# Fitting a helical minibinder to LolA

The binder covers a largely hydrophobic surface of the outer membrane lipoprotein carrier protein LolA from Amphritea. Strands, short helices and loops contribute valine, leucine, isoleucine and phenylalanine side chains, with polar and charged groups among them. All structures and binding outcomes here come from computation, and none has been measured.

Target sequence: MVFSTVAWSADYKLLESLTTAPETLHGQFTQVKFVQALDARFESSGRFDYQRDRSIRWHTLKPIDNLLTLTPRSISNQQGDTVLSRLDSQDNPVVAVFSDIFFGVMTAQWQTLADYFEMDVQGSKQHWTVTLSPIDQNVAQVVARVELSGDELLRKVLLFEATGDQTTIMFLDPQP

Starting binder, 64 residues: NKKKKKKAIKKFRKEKKKLKKKIKKLFKKLKKDGGDEDVVKKIEYAYQELEDVDFMIWLLLISQ

In silico complex, binder last:
Amino acid sequence: MVFSTVAWSADYKLLESLTTAPETLHGQFTQVKFVQALDARFESSGRFDYQRDRSIRWHTLKPIDNLLTLTPRSISNQQGDTVLSRLDSQDNPVVAVFSDIFFGVMTAQWQTLADYFEMDVQGSKQHWTVTLSPIDQNVAQVVARVELSGDELLRKVLLFEATGDQTTIMFLDPQP
Amino acid sequence: NKKKKKKAIKKFRKEKKKLKKKIKKLFKKLKKDGGDEDVVKKIEYAYQELEDVDFMIWLLLISQ
């Protein structure tokens, strides 16, 4: 009884104490997606940048140029100068949910993520890991769990999808 | 609204199935032809289309 509420509070504060979220950040990423139905791995790489609470740009450069731009109110996807799709939160409420999750992960907004996930935190400032298990029924239809790890900054994302697919993202050379 | 959403998911899942079959065929061709560059590019583009379709399904499912 006494330890149950302290454990939830300690995990939340522990994560806040282990991580930093600069106002801006940019860097490189590599991604490997295992697609279970194809028994195949697909590799990609690129660059990212964010401005906290304003935008995230996820720019895949290899093998095919693709820029995902996320704001609190919009998701857009383009190749070169050609916009392939754009969704606005006014017409598509899902944009806010996706933005909460993506910004939450990328910018260490653990309080926001708690609306969608249960969190289990382990480690130290030098090597921490958190497991996100969905508590939102809609998110659980697509996400089985997320495992994050890092030092001061997020370094690795392991996404386990409900389909059995798995995505591994590694962040390289982050610069504020 | 729920009916339109279910129809959209069904349509995207059908497209996903077609793309998976296409990619499987291209993998067979790649194995046969020993790494043909044109086949590799076709796989990469088909996979990009698959990812785009998956993202749309993902968004539709979490919007409930």

The binder's first helix lies against target A37, L38, A40 and F42. Its second runs from target P63 and I64 past I75 to V94, F98 and V142. Mutations are always in the binder, and each variant is compared with the incumbent, the best design so far.

## 1. L59->N

Binder L59, in the second helix, rests against target I75, V94 and F98. What happens with a polar amide in its place?

Result: Predicted binding is about the same, and the starting design remains the incumbent. N59 leaves target I75 and F98 but hydrogen-bonds to N92 and the V94 backbone. These bonds may offset the lost hydrophobic contact.

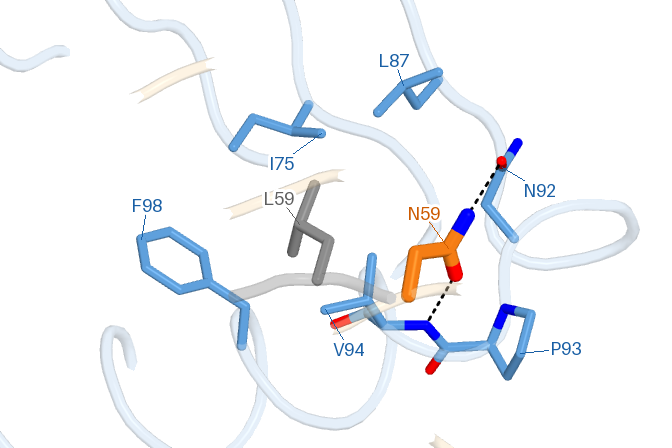
L59->N, with the old side chain in gray, the new one in orange and target residues, including I75, N92, V94 and F98, in blue. Throughout, dashed lines are the polar contacts of just the one model drawn; only those that persist from model to model count as bonds in the text.

## 2. D52->N + L61->Q

Binder D52 only grazes target N77, while L61 lies against Q141 and V142, with a backbone hydrogen bond to Q141. How do amides fare at both positions?

Result: The pair is predicted to weaken binding and is dropped. N52 stays peripheral, and Q61 keeps target V142 but loses Q141. That loss is a plausible cause, though this variant cannot separate the mutations.

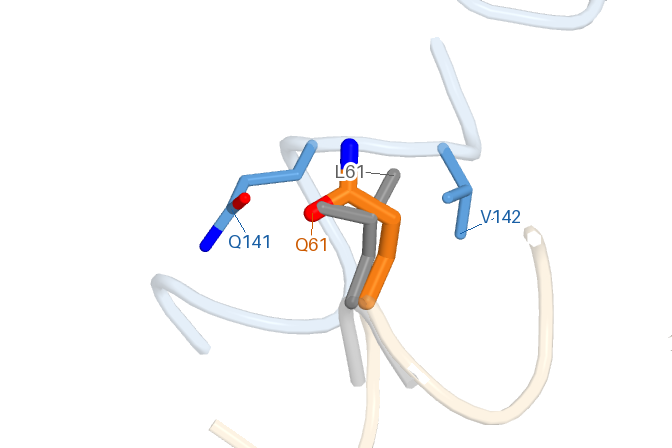
L61->Q beside target Q141 and V142.

## 3. S63->I

Binder S63 touches target V94 at the end of the second helix. What does a larger, hydrophobic side chain do here?

Result: The variant comes out far behind in the prediction. I63 still touches target V94, and binder I62 picks up V97, so the contacts do not explain the drop. A bulky, beta-branched residue may suit this helix end poorly.

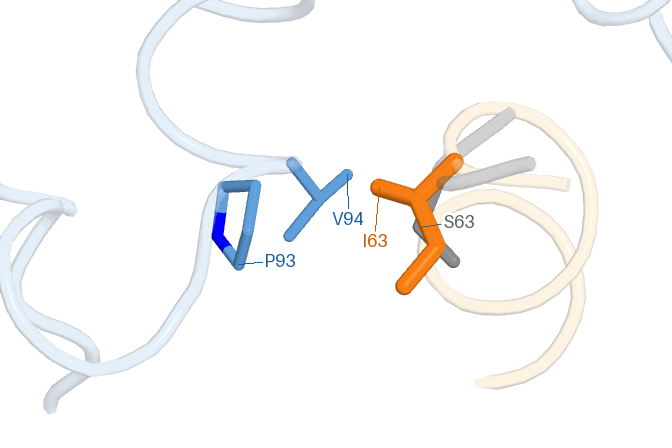
S63->I beside target P93 and V94.

## 4. Y47->I

The ring of binder Y47 lies against target F42. Can an aliphatic side chain stand in for it?

Result: The mutation is predicted to weaken binding greatly. I47 still reaches target F42, but the salt bridge from binder E51 to target K33 disappears. Isoleucine probably makes a poorer partner for F42 than a broad aromatic ring does.

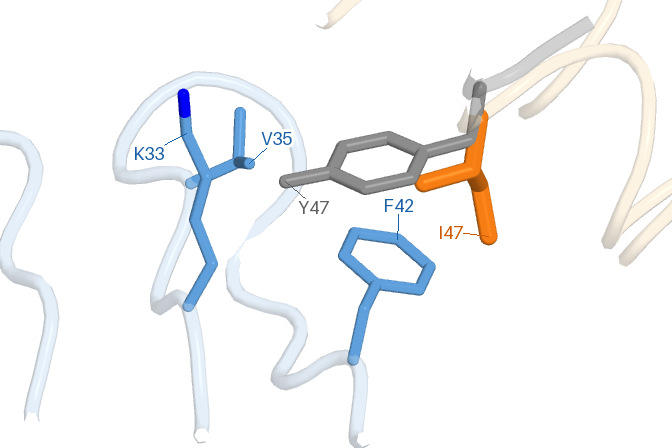
Y47->I among target K33, V35 and F42.

## 5. I62->H + S63->N

Binder I62 nestles among target V94, F98 and V142, and S63 adjoins V94. What follows when histidine and asparagine replace them?

Result: This variant falls far behind in the prediction. It cannot be placed reliably on the target, so its contacts are unknown. Polar histidine may be ill suited to the hydrophobic patch, but N63 could also contribute.

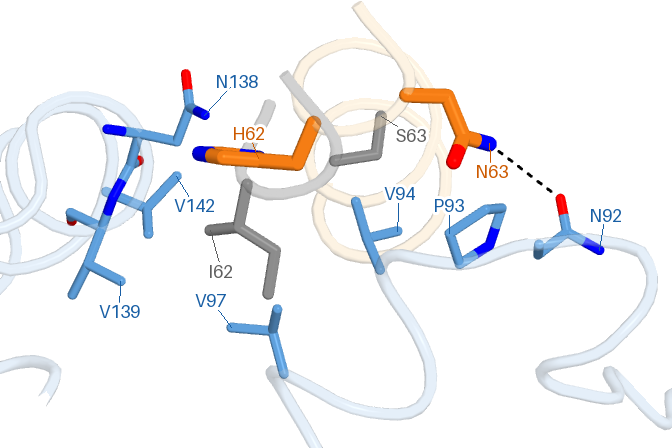
I62->H + S63->N near target V94, V97, V139 and V142.

## 6. L61->R

Binder L61 contacts target Q141 and V142, and hydrogen-bonds to Q141 through its backbone. How does a long, charged side chain compare?

Result: Arginine is predicted to weaken binding. R61 hydrogen-bonds to target Q141 and touches V142, but no longer packs against Q141. Together with variant 2, this suggests that leucine's nonpolar surface suits the site better than a polar tip.

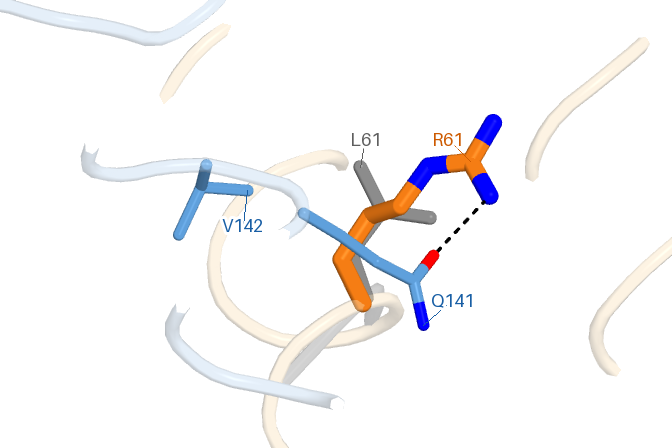
L61->R beside target Q141 and V142.

## 7. K24->Y + F55->L

Binder K24, in the first helix, leans on target L38, and F55, in the second, spans I75 and F98. What comes of adding one ring and removing another?

Result: Predicted binding weakens sharply. Y24 only brushes target L38, while L55 keeps F98 but loses I75. Either loss could be responsible, and a new hydrogen bond from binder D52 to target N77 evidently does not compensate.

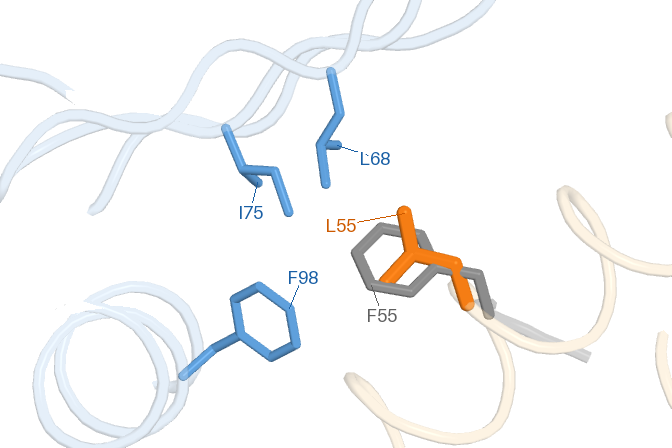
F55->L among target L68, I75 and F98.

## 8. I62->L

Binder I62 contacts target V94, F98 and V142. Does it matter where this side chain branches?

Result: Leucine is predicted to strengthen binding, and this variant becomes the incumbent. L62 keeps target V94 and V142, trades F98 for V139 and makes a backbone hydrogen bond to N138. Its shape and greater helix propensity may seat the helix end better. The gain comes despite losing the salt bridge from binder E51 to target K33.

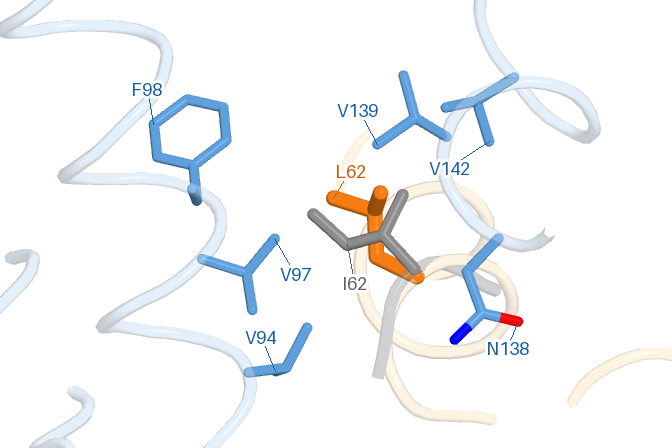
I62->L among target V94, F98, N138, V139 and V142.

## 9. I43->Y + L62->I

Binder I43 skims target F42, while L62 engages V94, N138, V139 and V142. What if tyrosine enters the first site and isoleucine returns to the second?

Result: The variant lands far behind in the prediction, with no trustworthy placement on the target. The starting design also had I62 and formed a defined interface, so suspicion falls on Y43, whose ring may not fit there.

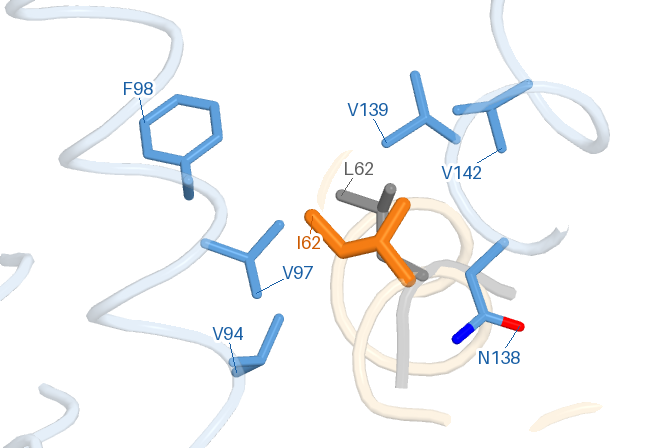
L62->I near target V94, F98, N138, V139 and V142.

## 10. Y45->I + L59->N

Binder Y45 lies against target I64, and L59 now contacts V94 and F98. How does the asparagine of variant 1 fare alongside a smaller residue at 45?

Result: Together they are predicted to weaken binding greatly. I45 hardly reaches target I64, N59 again bonds to N92 and the V94 backbone, and binder D54 loses a salt bridge to target K33. N59 was tolerated earlier, so I45, the combination or the presence of L62 may explain the difference.

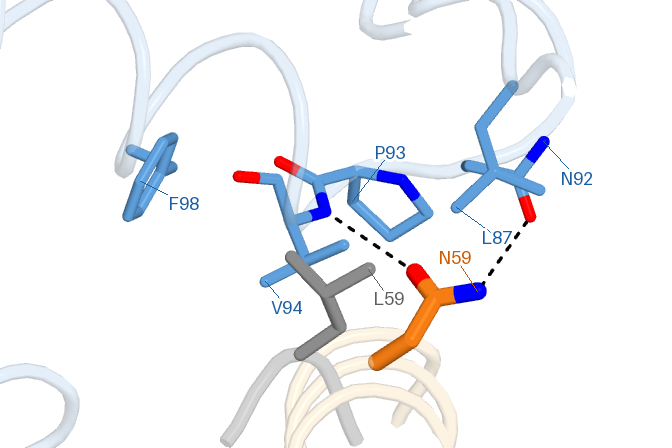
L59->N among target L87, N92, V94 and F98.

## 11. W58->D

Binder W58 covers target V142 and V143 and hydrogen-bonds to E161. What does swapping this large ring for a small acid do?

Result: Predicted binding hardly changes, and the incumbent stays. D58 retains only target V142, and binder L61 loses its backbone bond to Q141. The contacts do not explain this tolerance, but tryptophan apparently contributes less than its size suggests.

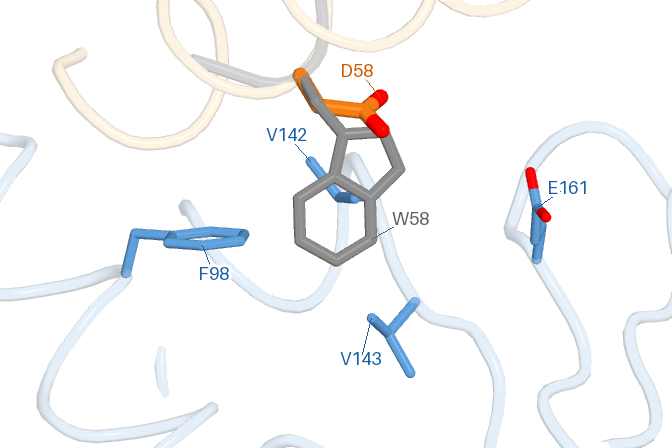
W58->D near target V142, V143 and E161.

## 12. D52->N

Binder D52 makes only glancing contact with target N77. What is the effect of removing its charge alone?

Result: The variant comes out level in the prediction and is not kept. N52 lies loosely near target N66, N77, Q79 and L84, probably too loosely to matter. This points to L61->Q as the likelier problem in variant 2.

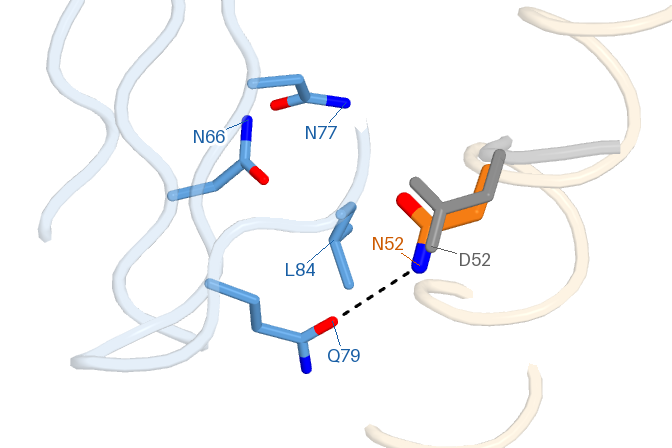
D52->N near target N66, N77, Q79 and L84.

## 13. Y47->W + F55->V

Binder Y47 meets target F42, and F55 bridges I75 and F98. How does enlarging one while shrinking the other play out?

Result: The prediction puts this pair far behind. W47 spreads across target K33, V35 and F42, but V55 has no lasting contact with the target. As in variant 7, a smaller residue at 55 accompanies a large loss, although W47 may share the blame.

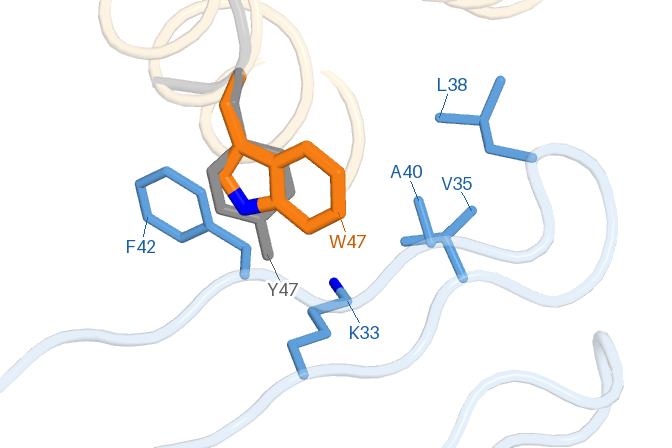
Y47->W among target K33, V35 and F42.

## 14. K20->L + D52->N

Binder K20, in the first helix, rests on target A37 and L38, and D52 sits at the fringe of N77. What happens when both lose their charge?

Result: The variant comes out ahead in the prediction and becomes the incumbent, carrying both mutations forward. L20 touches the same target residues as lysine did, and N52 remains peripheral. Since D52->N alone changed little, the gain probably comes from matching leucine to a nonpolar patch.

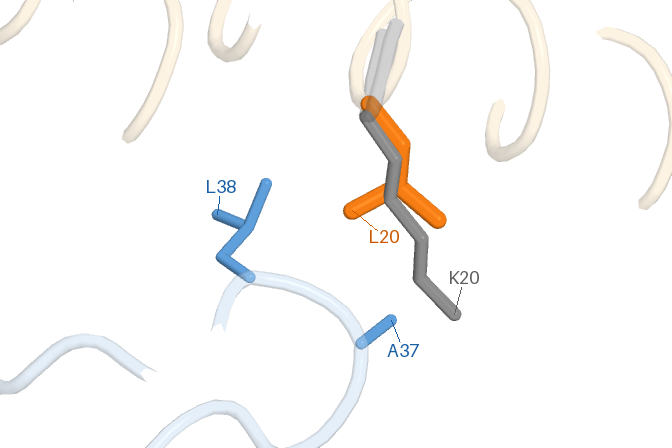
K20->L beside target A37 and L38.

## 15. K11->Y + Y45->I

Binder K11 has no regular partner on the target, whereas Y45 contacts I64. What results from moving tyrosine from one position to the other?

Result: Predicted binding is essentially unchanged, and neither mutation is kept. Y11 stays clear of the target, and I45 only skims target I64. Y45 therefore looks dispensable here, so I45 alone is an unlikely explanation for variant 10.

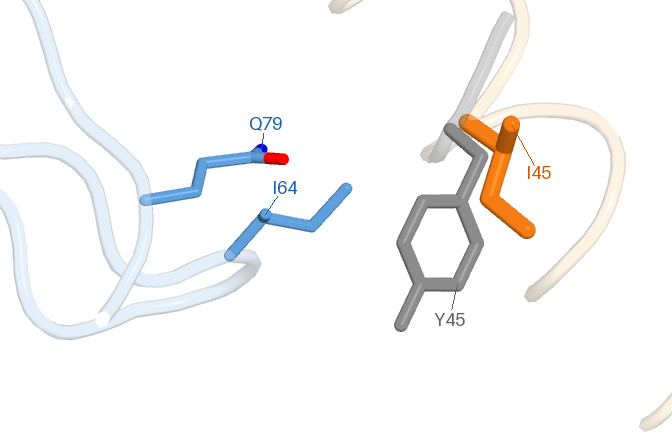
Y45->I near target I64 and Q79.

## 16. W58->D + Q64->P

Binder W58 now contacts target V142, V143, L159 and E161, hydrogen-bonding to E161, while the terminal Q64 grazes N138. How do aspartate and proline compare?

Result: The prediction is roughly a tie, so the incumbent stands. D58 keeps target V142 but sits near the like-charged E161, P64 still only grazes N138, and binder L62 loses V94. Again, the contacts do not explain why removing tryptophan costs so little.

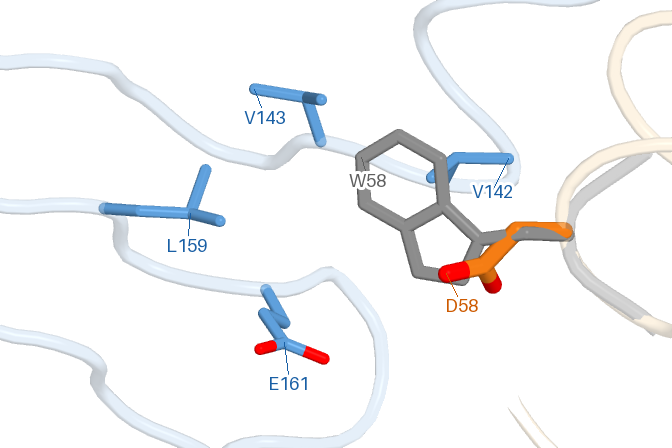
W58->D near target V142, V143, L159 and E161.

## The best design

Variant 14 is the best overall, carrying K20->L + D52->N + I62->L. It comes out far ahead of the starting design in the prediction, with a confidently modelled interface.

Final sequence: NKKKKKKAIKKFRKEKKKLLKKIKKLFKKLKKDGGDEDVVKKIEYAYQELENVDFMIWLLLLSQ

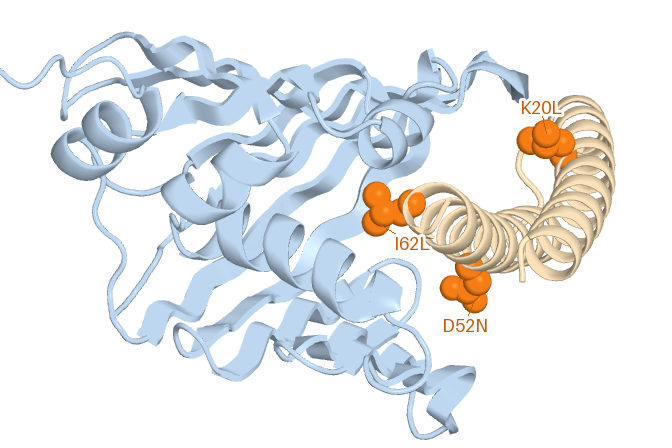
The final complex, with the target in pale blue, the binder in pale orange and side chains that differ from the start as orange spheres.

## What does this target want from a binder?

The predictions favor well-fitted hydrophobic side chains on both helices. In the first, leucine at binder position 20 suits target A37 and L38, while I23, K24 and F27 complete the cover of L38 and nearby A40 and F42. In the second, they favor tyrosine at 47 against target F42, leucine at 61 against V142, and leucine over isoleucine at 62 among V94, V139 and V142. Small serine is preferred to isoleucine at 63. Phenylalanine at 55, spanning target I75 and F98, also appears important, though it was only changed alongside other mutations.

Binder positions 52 and 58 tolerate the substitutions tried, as do 11, 45, 59 and 64 in at least one setting. The predictions argue against polar side chains at 61, isoleucine at 47 or 63, and pairing I45 with N59. Less certainly, they disfavor tyrosine at 43, histidine at 62 and smaller residues at 55.